Designing a minibinder for the flagellar secretion chaperone FliS from Heliobacteriaceae

Target sequence: MATAKPVSTYQTQQVLTRPKEELPLLLYGGAIRFINQSLQAIDKGDKQEAHNSNIRAQDIILELMSTLDMNMEISKSLYSLYEYIQHRLVQGNIAKDKVQLEEARGMLEEMRDTWAEAVKLARKERGVVNE

Starting binder sequence: SIKELFKKLLALLIRAMIKFQEEMEEGGLSEEEEREPVKRLMKHFREFRKRLKELEEEMEEEEEE

Co-folded model of the target and the binder:
């Protein structure tokens, strides 16, 4: 049985923990932490841990991609952006290249910070006009 | 109209994202060539975030009154 239903992971978190708009923040944060672990492992020469941590980060990027509603135009743009990040993680893992991992991390940090600000503003607007 | 300004800022970011998608899907770009569209998009994210923070500060001033 194929377990290609990443949407179920998203739905589970919606039911159990947080509003839908905060899930990407959790995923961005997780990916950033795994990239940091991979970078630290490279510094220590621990190639197995560097690989394992990188794979965990890649899994999170795949989860982000799987949550997109491809009927929406903006989702196509996000998909392309996530593909670029994924490629940096894959190539960086093969070469143990910190520069590519740091690029991926920087992009995720920017997206996390941007999304967080957008959610914060959206919540204040909803609270002001909440019925 | 904070709501309308937010929508205008979001529309600008969305246009930048669509342009990014078109450049990446056009094909024929090497990995090195893909760096420029990515850098431009990241600048748009940073500017969008800056403008949102300014807007939020205005809302907080109004709320405190």
């Amino acid at each position: 049985m194929a377990t290609a239903k990443p949407v179920s992971t998203y739905q589970t978190q919606q039911v159990l923990t947080r509003p839908k708009e905060e899930l990407p923040l959790l995923l961005y944060g997780g990916a950033i932490r795994f990239i940091n672990q991979s970078l630290q492992a490279i510094d220590k020469g621990d190639k197995q841990e560097a690989h394992n941590s990188n794979i965990r980060a890649q899994d999170i990027i795949l989860e982000l991609m799987s949550t997109l509603d491809m009927n929406m135009e903006i989702s196509k743009s996000l998909y392309s952006l996530y593909e670029y990040i994924q490629h940096r993680l894959v190539q960086g893992n093969i070469a143990k290249d910190k520069v590519q991992l740091e690029e991926a991390r920087g992009m995720l940090e920017e997206m996390r910070d941007t999304w967080a600000e957008a959610v914060k503003l959206a919540r204040k607007e909803r609270g002001v006009v909440n019925e | 109209s904070i709501k309308e300004l937010f929508k205008k800022l979001l529309a600008l970011l969305i246009r930048a994202m669509i342009k990014f998608q078109e450049e990446m899907e056009e094909g024929g770009l090497s990995e090195e060539e893909e760096r420029e569209p990515v850098k431009r998009l990241m600048k748009h994210f940073r500017e969008f975030r800056k403008r949102l923070k300014e807007l939020e500060e205005e809302m907080e001033e109004e709320e405190e009154e």

All structures and binding effects described here are computed, not measured.

1. Problem: The starting binder is the first reference. How does it fare with p.Phe20Gln, p.Glu34Leu, p.Arg49Asp and p.Leu52Phe? Binder Phe20 packs on target Ser80 and Leu81, Glu34 grazes target Tyr84, Arg49 forms a salt bridge with target Glu110, and Leu52 lies against target Glu117, Ala118 and Leu121.

Solution: The variant scores far below the reference, with no reliable binding pose. Asp49 may be repelled by target Glu110, Asp113 and Glu117, though any of the changes could contribute.

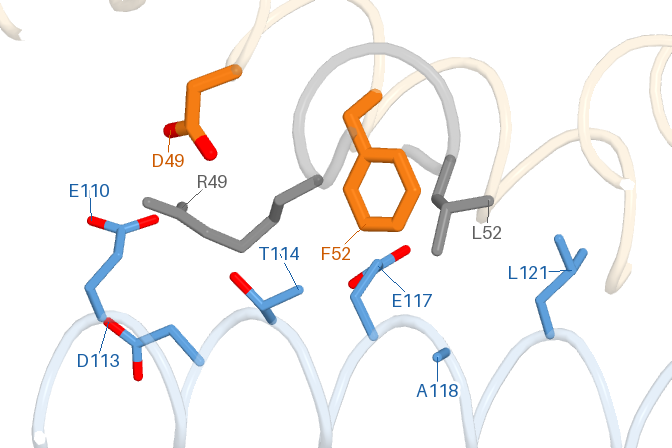
Changes p.Arg49Asp and p.Leu52Phe near target Glu110 and Leu121, with old side chains gray, new ones orange and target residues blue. Only one of the repeated predictions is pictured each time, with dashes for its possible hydrogen bonds; the description keeps to bonds found in a majority of the models.

2. Problem: Binder Lys3 touches target Glu125, Ile18 touches Glu73, and Val38 touches Tyr84 and Met107. What follows from p.Lys3Tyr, p.Ile18Gln and p.Val38Met?

Solution: A predicted loss. Tyr3 makes a backbone hydrogen bond to target Glu125, Gln18 only brushes Glu73 and Ser77, and Met38 additionally reaches Leu81. These contacts do not clearly explain the decline.

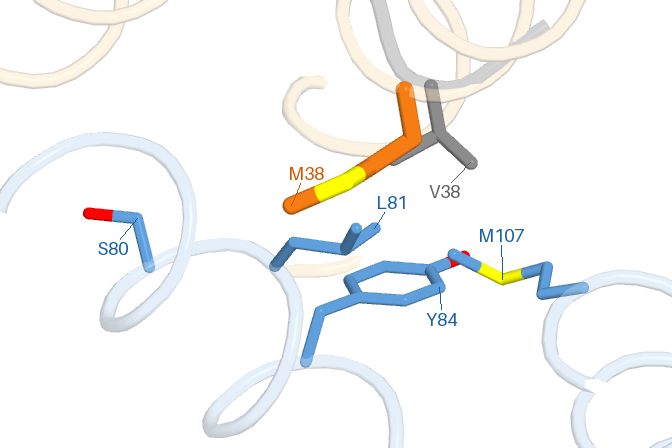
Change p.Val38Met beside target Leu81, Tyr84 and Met107.

3. Problem: Binder Glu31, Arg49 and Glu56 form salt bridges with target Arg88, Glu110 and Lys120, respectively. What do p.Glu31Tyr, p.Arg49Gln and p.Glu56Gln do?

Solution: They are expected to reduce affinity sharply, and no dependable pose emerges. Neutral side chains cannot form these bridges, which probably matter collectively.

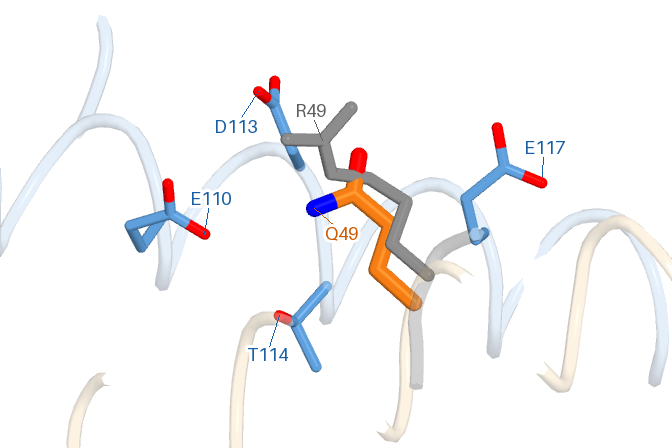
Change p.Arg49Gln beside target Glu110, Asp113 and Glu117.

4. Problem: Consider p.Phe20Trp, p.Glu25Met and p.Val38Leu. Binder Phe20 rests on target Ser80 and Leu81, Glu25 skims Ser80, and Val38 meets Tyr84 and Met107. Does the variant improve?

Solution: It scores far below the reference and cannot be placed confidently. Larger side chains at binder positions 20 and 38 may crowd the surface around target Leu81 and Tyr84.

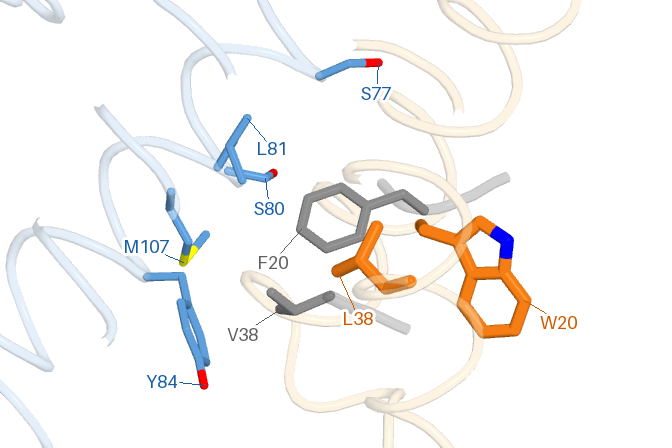
Changes p.Phe20Trp and p.Val38Leu near target Leu81, Tyr84 and Met107.

5. Problem: Binder Gln21 packs on target Lys76 and Ser77, hydrogen bonding to the latter. What is the effect of p.Gln21Arg?

Solution: It is predicted to boost binding, and the variant becomes the reference. Arg21 keeps one hydrogen bond to target Ser77, adds packing on Ser80 and forms a salt bridge with Glu73. Its length and positive charge likely let it exploit that acidic neighbor.

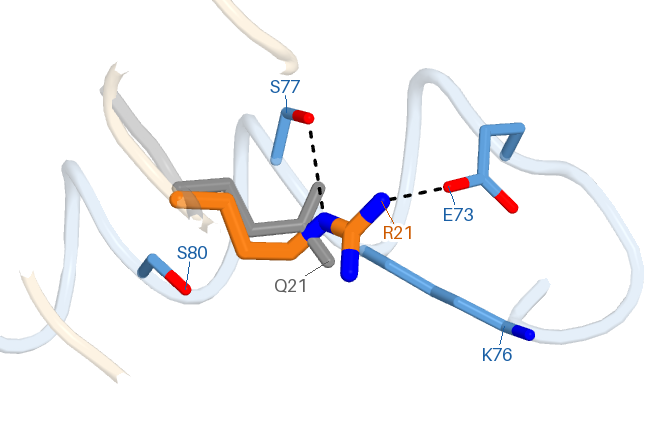
Change p.Gln21Arg among target Glu73, Lys76, Ser77 and Ser80.

6. Problem: Binder Met59, in the second helix, leans on target Lys124. How does p.Met59Ala compare?

Solution: It scores about level, so the reference stays. Ala59 has no lasting contact, while binder Phe45 picks up target Leu81. The methionine seems dispensable.

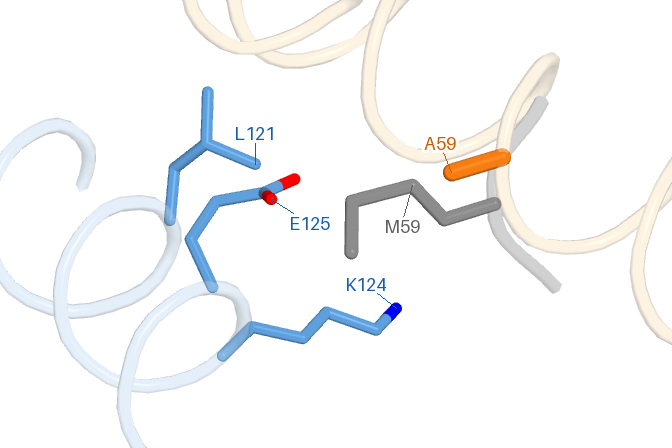
Change p.Met59Ala near target Leu121, Lys124 and Glu125.

7. Problem: What happens with p.Ile18Val, p.Phe20Lys, p.Glu31Lys and p.Phe45Leu? The original binder residues contact, in order, target Glu73 and Ser77; Ser80 and Leu81; His87 and Arg88; and Glu110, Met111 and Thr114.

Solution: There is a large predicted loss, without a trustworthy pose. Two aromatic rings disappear and Lys31 would face the like charge of target Arg88, all plausible causes.

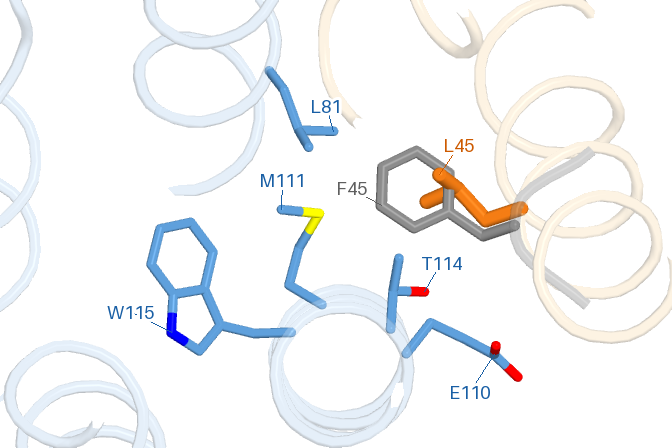
Change p.Phe45Leu near target Leu81, Met111 and Thr114.

8. Problem: What if binder Met59, against target Lys124, instead undergoes p.Met59His?

Solution: Predicted binding is essentially unchanged, and the reference stands. His59 just grazes target Glu125. Binder Phe45 gains target Leu81, while Lys3 loses Glu125 and Leu52 loses Leu121. Position 59 again appears tolerant.

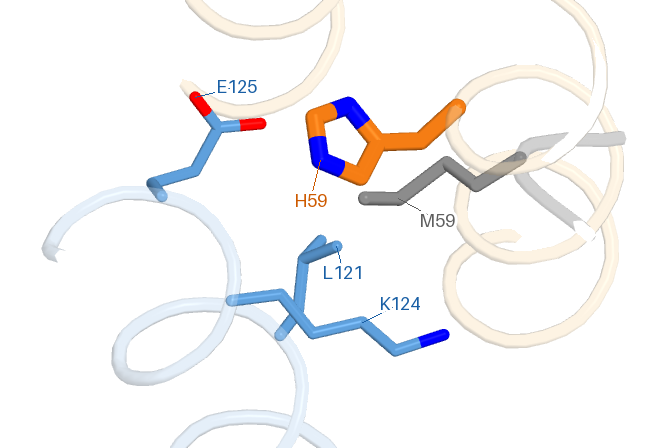
Change p.Met59His near target Lys124 and Glu125.

9. Problem: Binder Phe6 packs on target Leu16, Ala118 and Leu121, Ile14 on Val7 and Ile74, and Phe20 on Ser80 and Leu81. How do p.Phe6Met, p.Ile14Arg and p.Phe20Val fare?

Solution: The trio is predicted to diminish binding greatly, leaving the pose uncertain. Losing two rings and placing a charge against target Ile74 probably spoils hydrophobic packing.

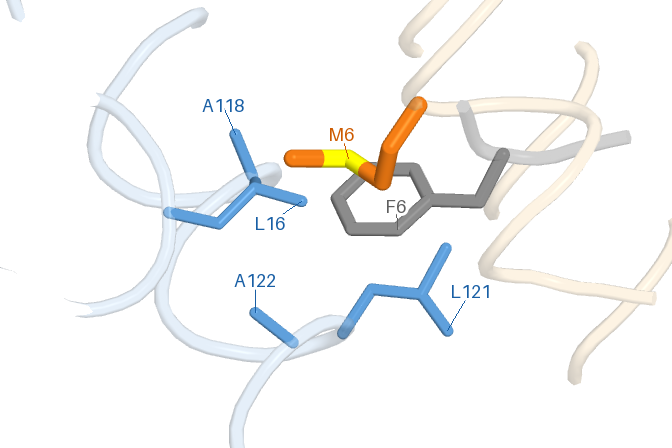
Change p.Phe6Met near target Leu16, Ala118 and Leu121.

10. Problem: Binder Lys3, Arg15, Leu41 and Arg46 touch target Glu125, Ala4, Leu81 and Glu110, respectively. What comes of p.Lys3Leu, p.Arg15Lys, p.Leu41Asp and p.Arg46Leu?

Solution: This variant scores far below the reference, lacking a credible pose. Burying Asp41 against nonpolar target Leu81 could be costly, as could removing the positive charge beside Glu110.

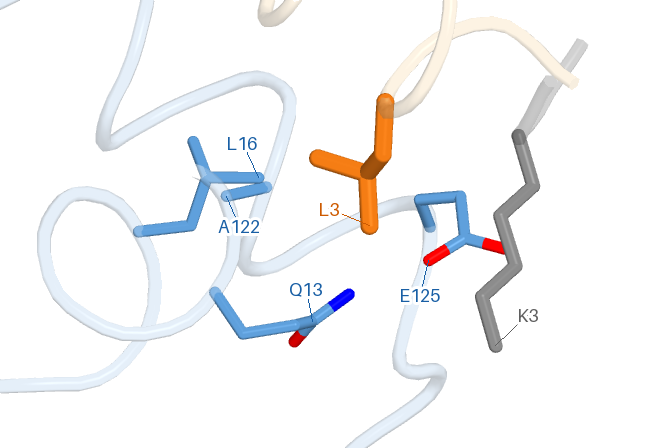
Change p.Lys3Leu near target Leu16 and Glu125.

11. Problem: Take p.Leu10Gly, p.Ile14Phe, p.Leu41Asn and p.Phe45Leu. Binder Leu10 meets target Val15 and Leu16, Ile14 meets Val7 and Ile74, Leu41 meets Leu81, and Phe45 meets Glu110, Met111 and Thr114. What results?

Solution: A steep predicted loss, with no settled pose. Three of the changes shed nonpolar surface, and glycine may also destabilize the binder's first helix.

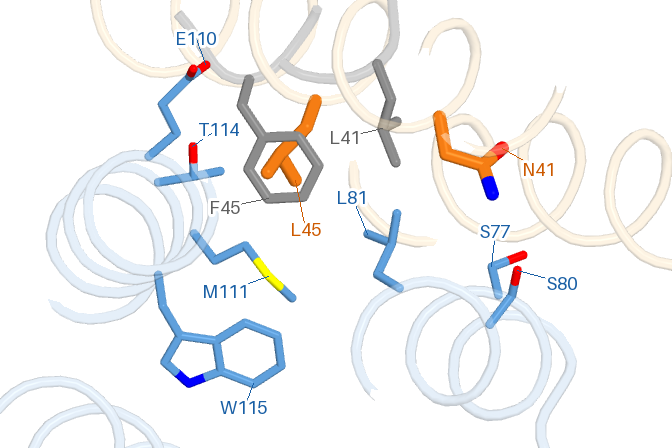
Changes p.Phe45Leu and p.Leu41Asn near target Leu81, Met111 and Thr114.

12. Problem: Binder Phe20 covers target Ser80 and Leu81. What does p.Phe20Ala do alone?

Solution: It is expected to reduce affinity drastically, and no convincing pose remains. The ring likely anchors the binder on target Leu81. This change alone shows the position's sensitivity, consistent with the earlier variants carrying Gln, Trp, Lys or Val there.

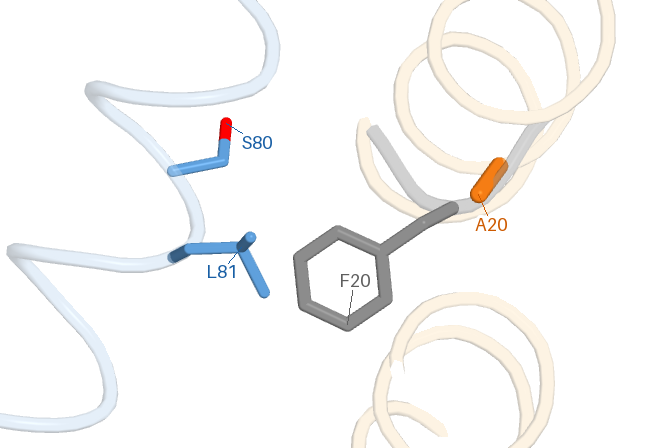
Change p.Phe20Ala beside target Ser80 and Leu81.

13. Problem: Binder Phe6 and Leu52 both pack on target Ala118 and Leu121, while Glu56 pairs with target Lys120 and Lys124. How do p.Phe6Leu, p.Leu52Glu and p.Glu56Asn compare?

Solution: Together they score far below the reference, with the pose unresolved. Glu52 would put charge on a nonpolar patch beside target Glu117, and Asn56 forfeits the salt bridges; either could hurt.

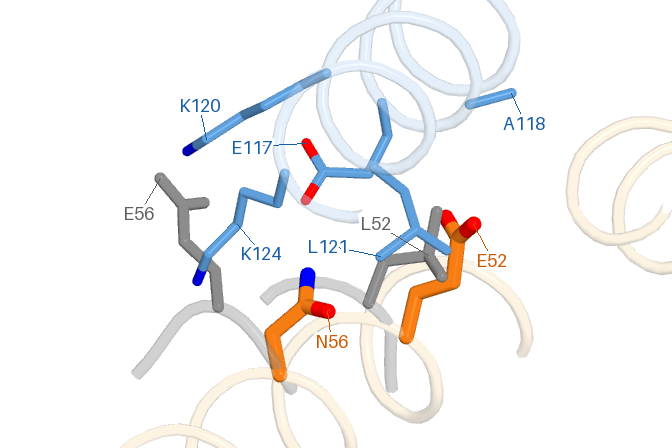
Changes p.Leu52Glu and p.Glu56Asn near target Glu117, Lys120, Leu121 and Lys124.

14. Problem: What about p.Phe6Met, p.Leu10Ser, p.Arg15Tyr and p.Arg49Ala? Binder Phe6 and Leu10 share target Leu16, Arg15 touches target Ala4, and Arg49 bridges to target Glu110.

Solution: The set is predicted to diminish binding severely and yields no reliable pose. Thinner packing and the missing bridge are likely contributors, though Arg49 is never changed alone.

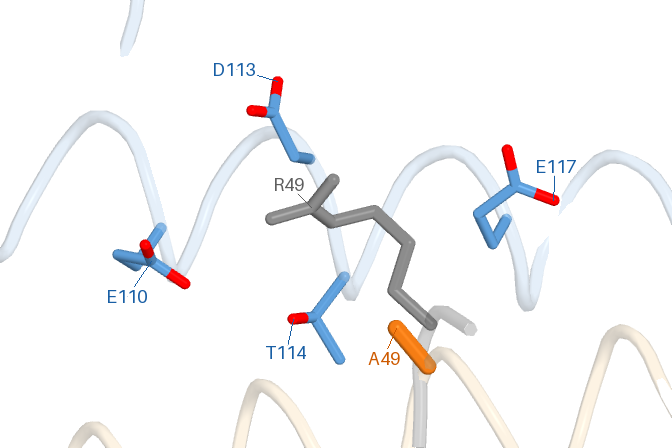
Change p.Arg49Ala near target Glu110, Asp113 and Glu117.

15. Problem: Binder Lys7 touches target Thr12, Phe45 and Phe48 pack on Thr114, and Leu55 rests on Leu121. What follows from p.Lys7Arg, p.Phe45Ile, p.Phe48Ile and p.Leu55Lys?

Solution: The predicted loss is large, and placement is uncertain. Isoleucines may not fill the space of the two rings, and charged Lys55 probably suits target Leu121 poorly.

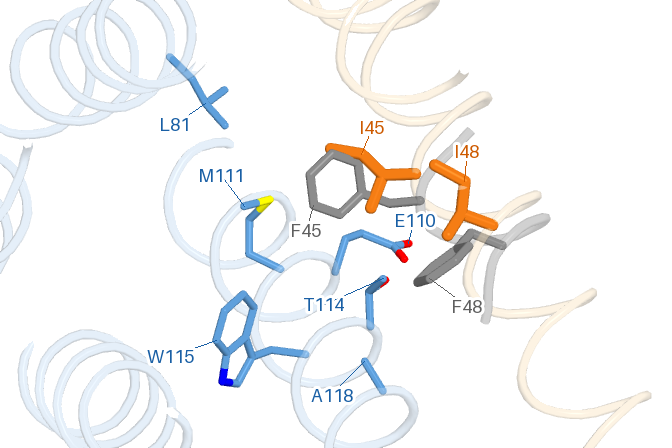
Changes p.Phe45Ile and p.Phe48Ile near target Met111, Thr114 and Ala118.

16. Problem: Binder Glu34 grazes target Tyr84, Glu57 has no stable partner, and Met59 contacts target Lys124. What do p.Glu34Lys, p.Glu57Ala and p.Met59Leu do?

Solution: They bring a predicted gain, making this the new reference. Lys34 still grazes target Tyr84, Ala57 remains unpartnered, and Leu59 brushes Leu121, Lys124, Glu125 and Val128. Binder Phe45 gains target Leu81 and Lys3 loses Glu125, but both shifts also accompany p.Met59His. The contacts leave the gain unexplained.

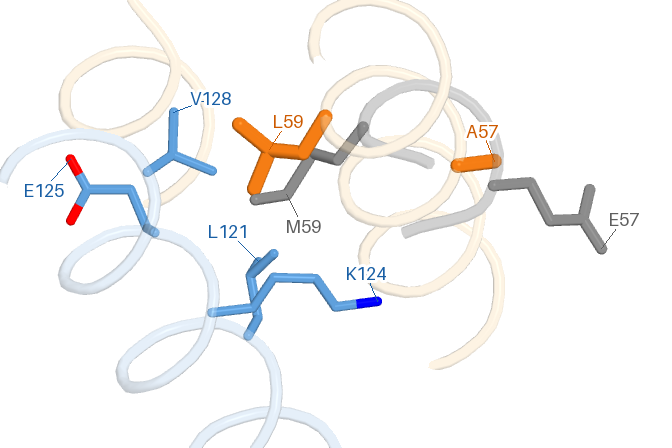
Changes p.Met59Leu and p.Glu57Ala near target Leu121, Lys124 and Val128.

17. Problem: Binder Met17 contacts target Ile74, Ser77 and Leu78, Ile18 contacts Glu73, Val38 contacts Tyr84 and Met107, and Glu63 contacts Val128. How do p.Met17Leu, p.Ile18Thr, p.Val38Ala and p.Glu63Met fare?

Solution: The variant scores above the reference and replaces it. Leu17 keeps target Ile74 and Leu78, Thr18 skims Ser77, and Ala38 and Met63 retain their predecessors' partners. Binder Phe20 trades target Ser80 for Tyr84, and Glu31 engages His87 and Arg88 more fully, although Arg21 loses its hydrogen bond to Ser77 and Phe45 leaves Glu110. Smaller Ala38 may allow closer seating, but no change is isolated.

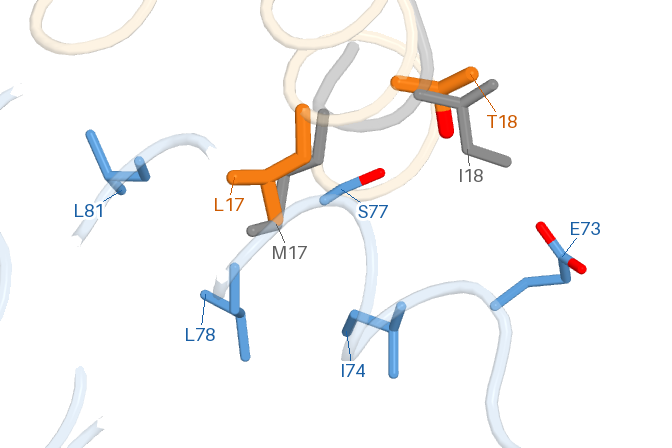
Changes p.Met17Leu and p.Ile18Thr near target Ile74, Ser77 and Leu78.

The best design combines the changes of variants 5, 16 and 17. It scores far above the starting binder and has a confidently predicted interface.

Final binder sequence: SIKELFKKLLALLIRALTKFREEMEEGGLSEEEKREPAKRLMKHFREFRKRLKELEAELEEEMEE

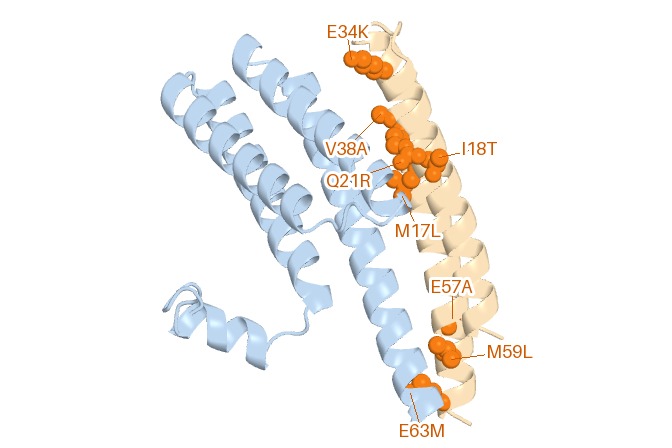
The final complex, with the target pale blue, the binder pale orange and side chains differing from the start as orange spheres.

The predictions favor a hydrophobic center: binder Phe20, Leu41 and Phe45 around target Leu81, Ile14 and Leu17 on target Ile74, and Phe48, Leu52 and Leu55 along target Thr114, Ala118 and Leu121. Around it, they favor complementary charges: binder Arg21 with target Glu73, Arg46 and Arg49 with Glu110, Glu31 with Arg88, and Glu56 with Lys120 and Lys124. Only Phe20 and Arg21 are supported by single changes; the rest is inferred from contacts and combined changes.

Binder position 59 accepts varied side chains, and a small residue appears to suit position 38. The predictions argue against replacing Phe20, shrinking the other interface rings, putting polar or charged groups on the nonpolar patches, and neutralizing or reversing the salt bridges.